Client: The target is a winged helix-turn-helix transcriptional regulator from Myxococcales, and the binder is a 67-residue minibinder.
Target sequence: MAGKAHRLSGEALQMVAARFRCLADPARLKLLNLLMNGELSVGELAEAAEIDQPAVSRQLAILRREGIVTRRAEGNRGYYRIVDATVVELCEVVCGGLIEQLTETLEAMPDERAWSGMNI
Starting binder, the first template: SSRLSSEFKSWLRDVIAEGAELVAEVFEDKAESGESSSEFTDDEQALIEGFLALVEAAIRLLEEESS

Predicted complex (target, then binder):
Amino acid sequence: MAGKAHRLSGEALQMVAARFRCLADPARLKLLNLLMNGELSVGELAEAAEIDQPAVSRQLAILRREGIVTRRAEGNRGYYRIVDATVVELCEVVCGGLIEQLTETLEAMPDERAWSGMNI
Amino acid sequence: SSRLSSEFKSWLRDVIAEGAELVAEVFEDKAESGESSSEFTDDEQALIEGFLALVEAAIRLLEEESS
């Protein structure tokens, strides 16, 4: 339509927005930080994050529903790990032509000062 | 109380940087069409609000680590 190849579809925008909202929680980010080193069970996550197990389980369900983590059963225990895809990569697949332009722009992406300013 | 790994910080920075680019693209598309920023569609608004919420959560987490 008039929206050129650069414009994201409404559906793509909603998918990315949902991913951002899922990540927009310090407790969920804490769990993802712990999972960067590999798989952990609910009990291990609860102990490491100092969050009770029911709360950890609820947060993992949210992350799993959004596709950010996945669960692997081993005996009677469930282990969670981070799925590789990021919210932005999913958007790039949906938006095709925008991927090429973003790649060129990312060569000049904002420096660490922008991130450091957020990391006080 | 848990420490943030350098791998996590790098991942989070990448997500935020890519999100910022998408938000910037929404603003640029709006400017090209001649529409004002006050007329974002519901979907565009959701993207912007979600991104800002993510940035806020990241800042809170980083502040908690440094306290």
């Amino acid at each position: 339509m008039a929206g050129k190849a650069h414009r994201l579809s409404g559906e793509a925008l909603q998918m990315v927005a949902a991913r951002f909202r899922c990540l927009a929680d310090p407790a969920r980010l804490k769990l993802l930080n712990l999972l960067m080193n590999g798989e952990l069970s609910v009990g291990e996550l609860a102990e490491a994050a100092e969050i009770d197990q029911p709360a950890v389980s609820r947060q993992l369900a949210i992350l799993r529903r959004e596709g950010i983590v996945t669960r692997r059963a081993e005996g009677n225990r469930g282990y969670y790990r981070i799925v590789d895809a990021t919210v932005v990569e999913l958007c790039e697949v949906v938006c095709g032509g925008l991927i090429e332009q973003l790649t060129e722009t990312l060569e000049a992406m904002p420096d660490e000062r922008a991130w450091s300013g957020m990391n006080i | 109380s848990s420490r943030l790994s350098s791998e996590f910080k790098s991942w989070l920075r990448d997500v935020i940087a890519e999100g910022a680019e998408l938000v910037a693209e929404v603003f640029e598309d709006k400017a090209e069409s001649g529409e004002s920023s006050s007329e974002f569609t519901d979907d565009e608004q959701a993207l912007i609000e979600g991104f800002l919420a993510l940035v806020e959560a990241a800042i809170r987490l980083l502040e908690e680590e440094s306290s």
Every structure here is computed, and each change in binding is likewise a prediction, not a measurement.

Client: Take E21L+D29K first. Both residues are in the binder's helix 1. E21 rests against the target's L102, while D29 lightly brushes the target's H6 and R7. What does the double mutant do?

Consultant: It is predicted to bind more weakly, so the template stays as it is. L21 still meets L102, and K29 only grazes the target's A5 and H6. Elsewhere, the binder's R60 loses its contact with the target's P26. A likely factor is charge: D29K puts a positive group where a negative one sat near basic H6 and R7.

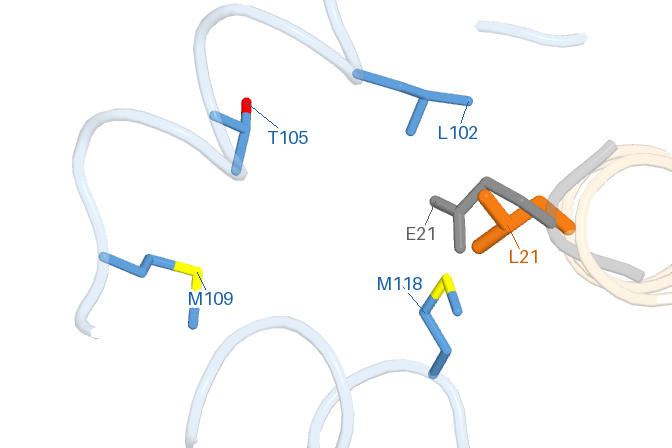
E21L, with the old side chain in gray, the new one in orange and the target's L102, T105, M109 and M118 in blue. In every panel, a dashed line is a polar contact in that particular model; the text goes by what most predictions agree on, which may be fewer bonds.

Client: Next is E18A+L54F. E18, in helix 1, just reaches the target's T86. L54, in helix 2, lies against the target's F20 and L23.

Consultant: This mutant is predicted to bind more tightly, and it becomes the template. F54 keeps F20 and L23 and adds the target's A24, while A18 lightly touches the target's C91. The pose shifts, costing I59's contact with the target's M118 and E64's salt bridge with the target's K30. Phenylalanine's larger apolar surface probably helps, but the two substitutions are not separated.

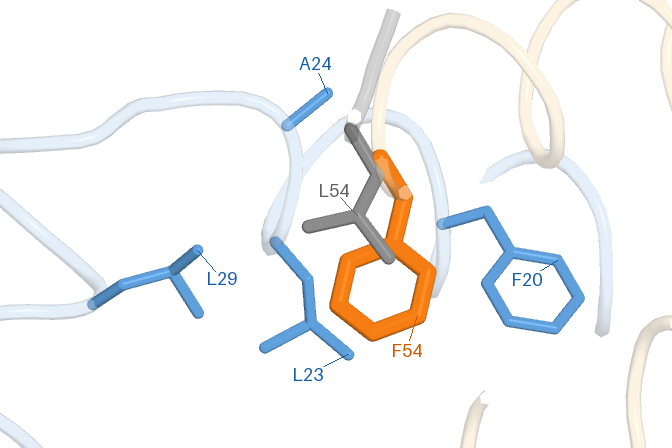
L54F beside the target's F20, L23, A24 and L29.

Client: On that template, what about A46K+L61A, both in helix 2? A46 skims the target's A17, and L61 covers the target's L29 and K30.

Consultant: The pair is predicted to destabilize the complex strongly, and the template is kept. K46 still only skims A17, but A61 has no lasting contact with the target. Alanine is probably too short to replace leucine's apolar contact here.

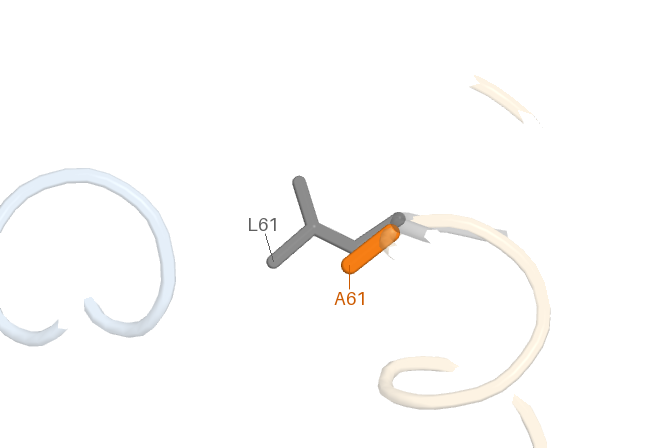
L61A, with the old binder laid onto the new pose and no target residue close enough to be drawn.

Client: Then F8M+L22I, both in helix 1. F8 sits among the target's L29, L32, N33 and M36, and L22 touches the target's L8 and V16.

Consultant: Predicted affinity is essentially unchanged, so the pair is tolerated but not adopted. M8 keeps all four of its neighbors. I22 gives up L8, holds V16 and gains the target's L90, V93 and V94. W11 also picks up a hydrogen bond to the target's D84, while D43 loses the target's G10 and L47 loses F20. These gains and losses may roughly cancel.

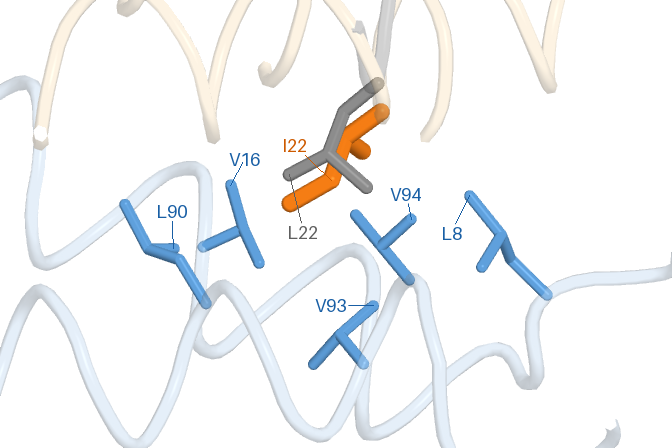
L22I beside the target's L8, V16, L90, V93 and V94.

Client: Consider L4D+E32Q. L4, in the loop before helix 1, leans on the target's N33. E32, at the far end of helix 1, lightly touches the target's K4.

Consultant: Predicted affinity decreases, and the template stands. D4 makes only slight contact with the target's N37, and Q32 stays near K4. The backbone hydrogen bonds from R3 and S5 to N33 disappear, although E65 gains one to N33. Aspartate, shorter and charged, seems a poor stand-in for leucine in this loop, though E32Q may contribute.

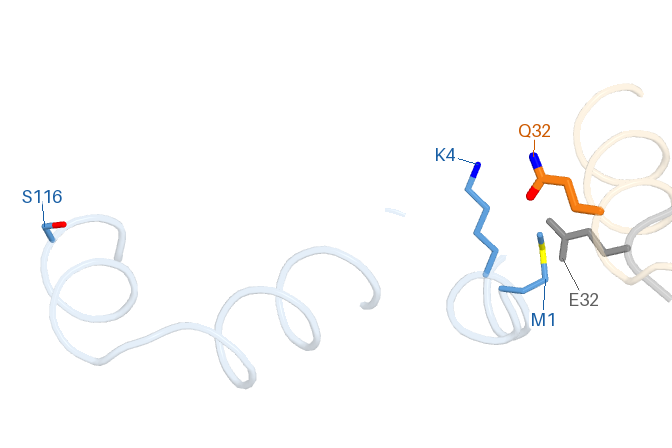
E32Q beside the target's M1, K4 and S116.

Client: How does E21R+D43P fare? E21 now has no steady contact with the target. D43, near the start of helix 2, touches the target's G10, L13 and Q14 and hydrogen-bonds to Q14.

Consultant: It is predicted to be advantageous, and this mutant is the new template. P43 keeps the three contacts but loses the hydrogen bond. R21 comes lightly against the target's E92 and C95. Nearby, W11 gains L29, and V15 and A18 both gain the target's V88, while L47 loses L13. Arginine's positive charge near E92 may help, but nothing here tells its share from the proline's.

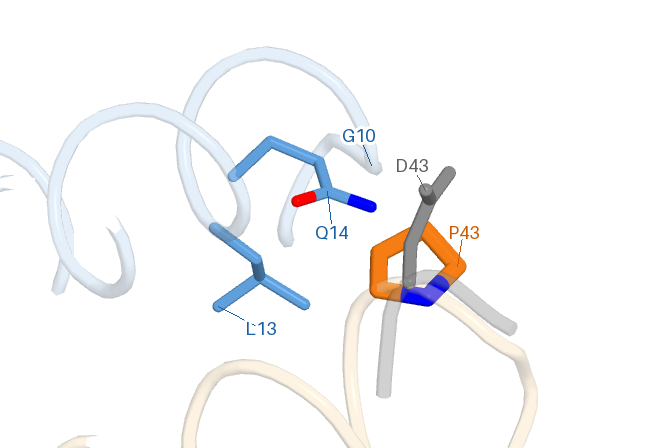
D43P beside the target's G10, L13 and Q14.

Client: Put F8M+L22I on this new template. F8 has the same four neighbors as before, but L22 now reaches the target's L8, L13, V16, V94 and C95.

Consultant: Here the pair is predicted to bind more weakly, and the template is retained. M8 again keeps its neighbors, but I22 is left with V16 and L90. W11 loses L29, and V15 and A18 lose V88. Leucine has more contacts to lose at position 22 in this pose, which may be why the same pair now costs more.

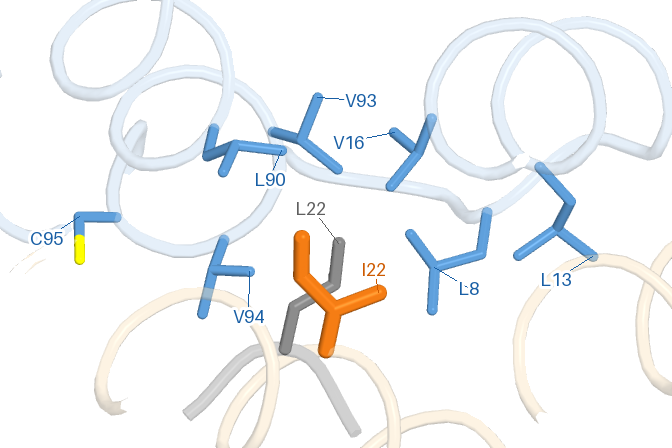
L22I on the newer template, beside the target's L8, L13, V16, L90, V93, V94 and C95.

Client: And F8M with L47F instead? L47, in helix 2, touches the target's V16 and F20.

Consultant: This mutant is also predicted to be damaging, so the template does not change. M8 holds its four neighbors, F47 adds L13, and V26 gains L8. Against that, W11 loses L29 and V15 loses V88. The contacts at the two substituted positions do not explain the drop.

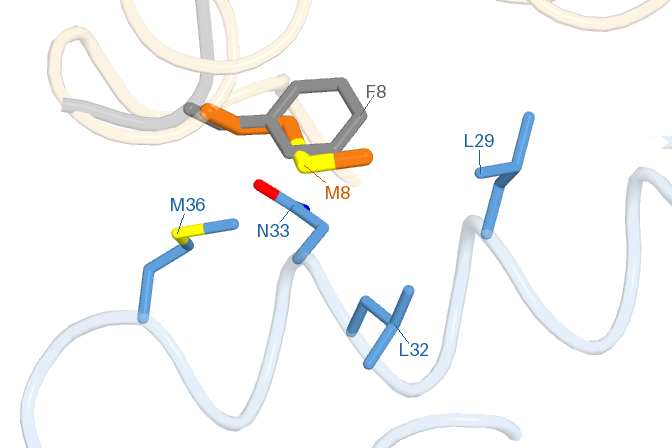
F8M, with the old binder laid onto the new pose, beside the target's L29, L32, N33 and M36.

Client: Try F8Y+E25M. F8 is still surrounded by L29, L32, N33 and M36, and E25, also in helix 1, grazes the target's L8 and C95.

Consultant: Predicted affinity falls sharply, and the template is kept. Y8's side chain hydrogen-bonds to the backbone of L29 and still touches L32, N33 and M36. M25 settles on L8. W11 trades L29 for V87, and V15 and A18 lose V88. Tyrosine's polar hydroxyl may suit this largely apolar pocket poorly.

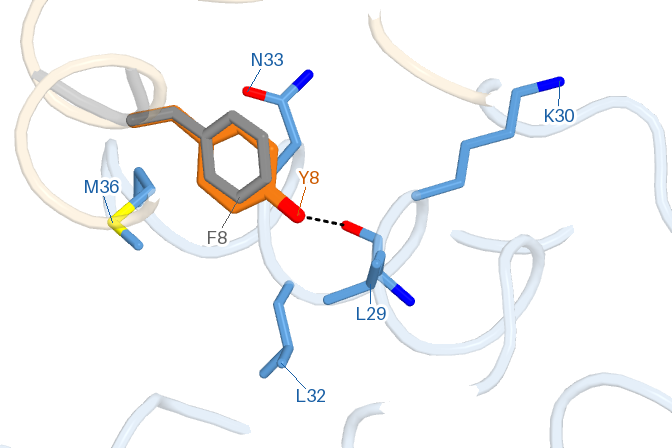
F8Y from the F8Y+E25M mutant, with the old binder laid onto the new pose, beside the target's L29, K30, L32, N33 and M36.

Client: What of W11F+L61V? W11, in helix 1, spans the target's L23, L29, L32 and M36. L61 touches L29 and K30.

Consultant: The mutant is predicted to bind more weakly, and the template remains. F11 reaches only M36 and V88, while V61 touches P26 and L29. E64 regains its salt bridge with K30, but V15 and A18 lose V88, and L22 loses L13. Both new side chains are smaller, so lost apolar contact is the plausible cause.

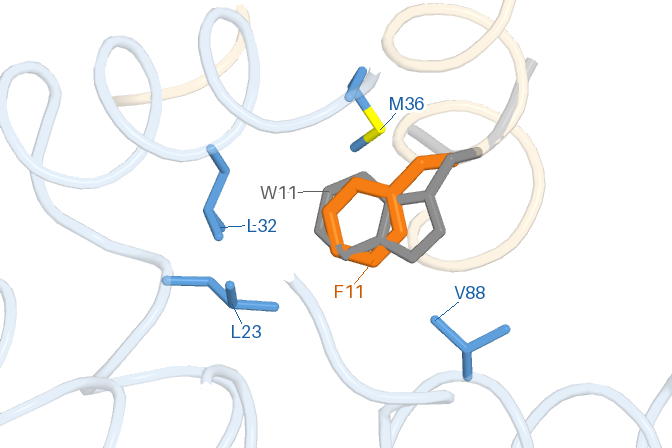
W11F, with the old binder laid onto the new pose, beside the target's L23, L32, M36 and V88.

Client: Now L4K+A53R. L4 leans on N33, and A53, in helix 2, just meets the target's A24.

Consultant: It is predicted to destabilize the complex badly, so the template is unchanged. K4 touches N33 and the target's L34, and R53 still only meets A24. F54 gains L29 and E65 a hydrogen bond to N33, but the backbone hydrogen bonds from R3 and S5 to N33 are gone, as they are with L4D. A charged residue at position 4 may disfavor that loop arrangement, though A53R could also be to blame.

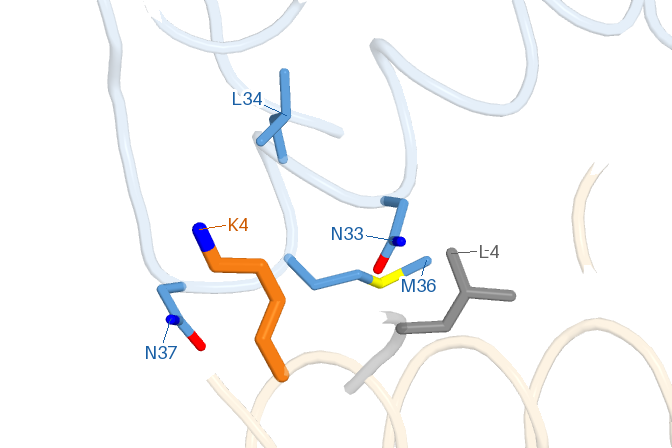
L4K, with the old binder laid onto the new pose, beside the target's N33, L34, M36 and N37.

Client: Pair F8Y with E25K. The old contacts are as before: four neighbors for F8, a light touch on L8 and C95 for E25.

Consultant: Predicted binding is much weaker, and the template holds. Y8 again hydrogen-bonds to L29's backbone and loses its other contact with L29. K25 lies against L8. S5 loses its backbone hydrogen bond, W11 loses L29, and L61 loses K30. The tyrosine hydroxyl is again a reasonable suspect, but not an isolated one.

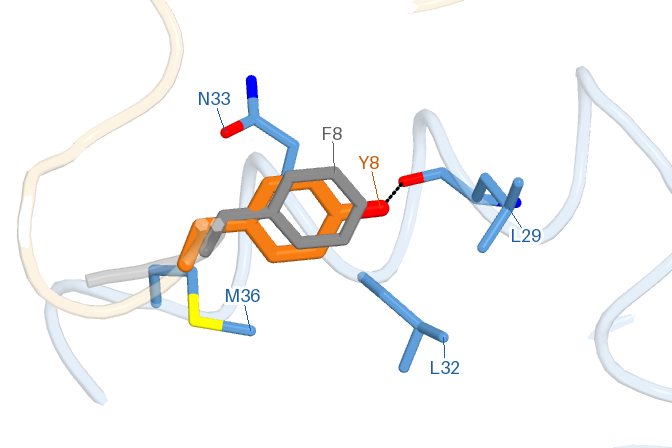
F8Y from the F8Y+E25K mutant, beside the target's L29, L32, N33 and M36.

Client: And F8Y+R60P? R60, late in helix 2, touches P26.

Consultant: That is predicted to be severely damaging, and the template is kept. Y8 retains all four neighbors and adds the hydrogen bond to L29's backbone, yet P60 has no steady contact. S5's backbone hydrogen bond is lost, as are W11's contacts with L23 and L29. Proline generally fits poorly inside a helix, which may add to whatever tyrosine costs.

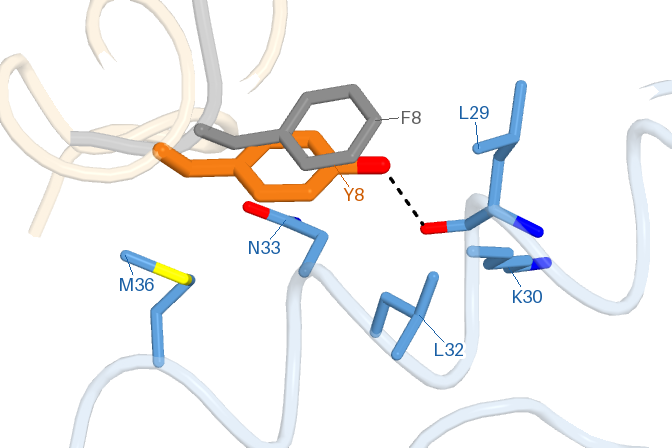
F8Y from the F8Y+R60P mutant, beside the target's L29, K30, L32, N33 and M36.

Client: Next, A18G+F54V. A18 touches V88 and C91, and F54 covers F20, L23 and A24.

Consultant: Predicted affinity drops steeply, leaving the template in place. G18 only grazes C91. V54 still reaches all three residues, but W11 loses L29 and V15 loses V88. Both substitutions remove apolar bulk, a likely reason for the loss.

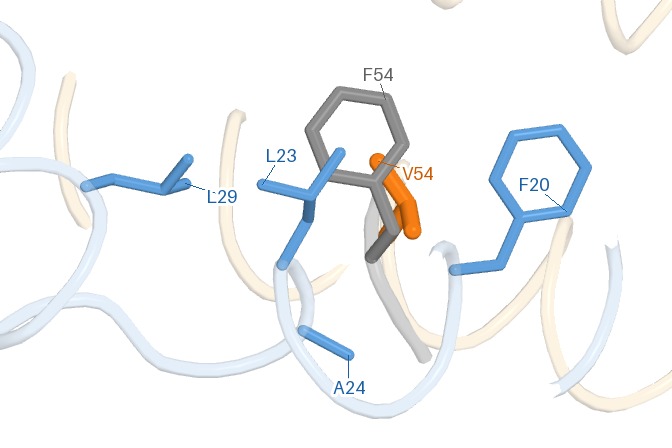
F54V beside the target's F20, L23, A24 and L29.

Client: Does D14W+A58I change the picture? D14, in helix 1, skims V88, and A58, in helix 2, skims L29.

Consultant: The mutant is predicted to bind far more weakly, and the template stays. W14 gains solid contact with V87 and C91, I58 still skims L29, and R21 reaches the target's L98. Yet W11 loses L29, and V15 and A18 lose V88. The added bulk may crowd out neighboring contacts.

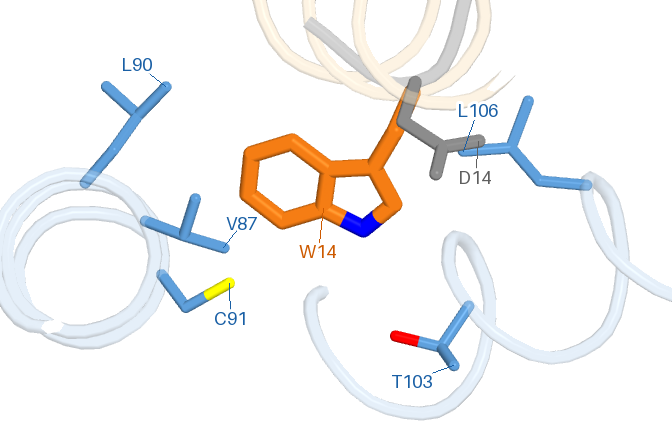
D14W, with the old binder laid onto the new pose, beside the target's V87, L90, C91, T103 and L106.

Client: Then A18K+P43F. A18 touches V88 and C91, and P43 touches G10, L13 and Q14.

Consultant: This too is predicted to be strongly destabilizing, so the template is not replaced. K18 keeps C91 but loses V88, while F43 keeps all three contacts. E64 regains its salt bridge with K30, but V15 loses V88 and L22 loses L13. Lysine's charge is probably unwelcome beside apolar V88.

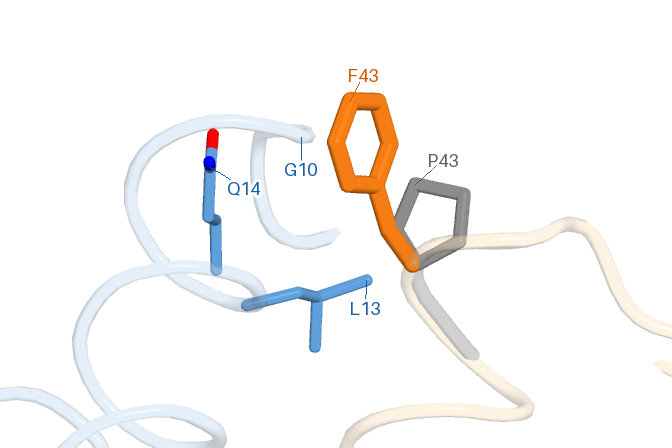
P43F, with the old binder laid onto the new pose, beside the target's G10, L13 and Q14.

Client: Which design stands at the end?

Consultant: The best is the template carrying E18A, L54F, E21R and D43P, predicted to bind far more tightly than the starting binder.
Final binder: SSRLSSEFKSWLRDVIAAGARLVAEVFEDKAESGESSSEFTDPEQALIEGFLAFVEAAIRLLEEESS

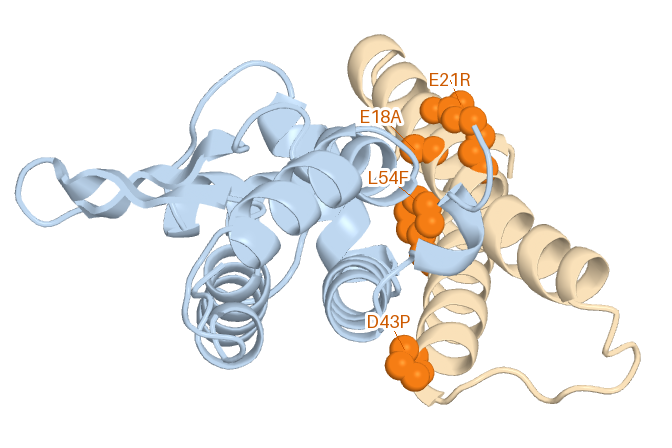
The whole final complex, with the target in pale blue, the binder in pale orange and the side chains that differ from the start as orange spheres.

Client: So what does this target want from a binder?

Consultant: The predictions favor a mostly apolar face on two helices. In helix 1, F8 and W11 cover L23, L29, L32 and M36. Position 8 favors phenylalanine: tyrosine accompanies a large predicted loss with three different partners, while methionine ranges from neutral to worse. W11 and L61 both look best left large, since L61A and L61V each appear in weaker mutants. L22 suits the pocket around L8, L13 and V16, and position 18 favors a small apolar alanine over glycine or lysine.

In helix 2, F54 covers F20, L23 and A24, and proline is favored at position 43, near the helix start. Proline at position 60 is best avoided. In the loop, L4 is preferable to a charged residue, and the backbone hydrogen bonds beside it to N33 are worth preserving. Arginine at position 21, near E92, is a reasonable choice. Because every mutant pairs two substitutions, these remain predicted preferences, not proven single effects.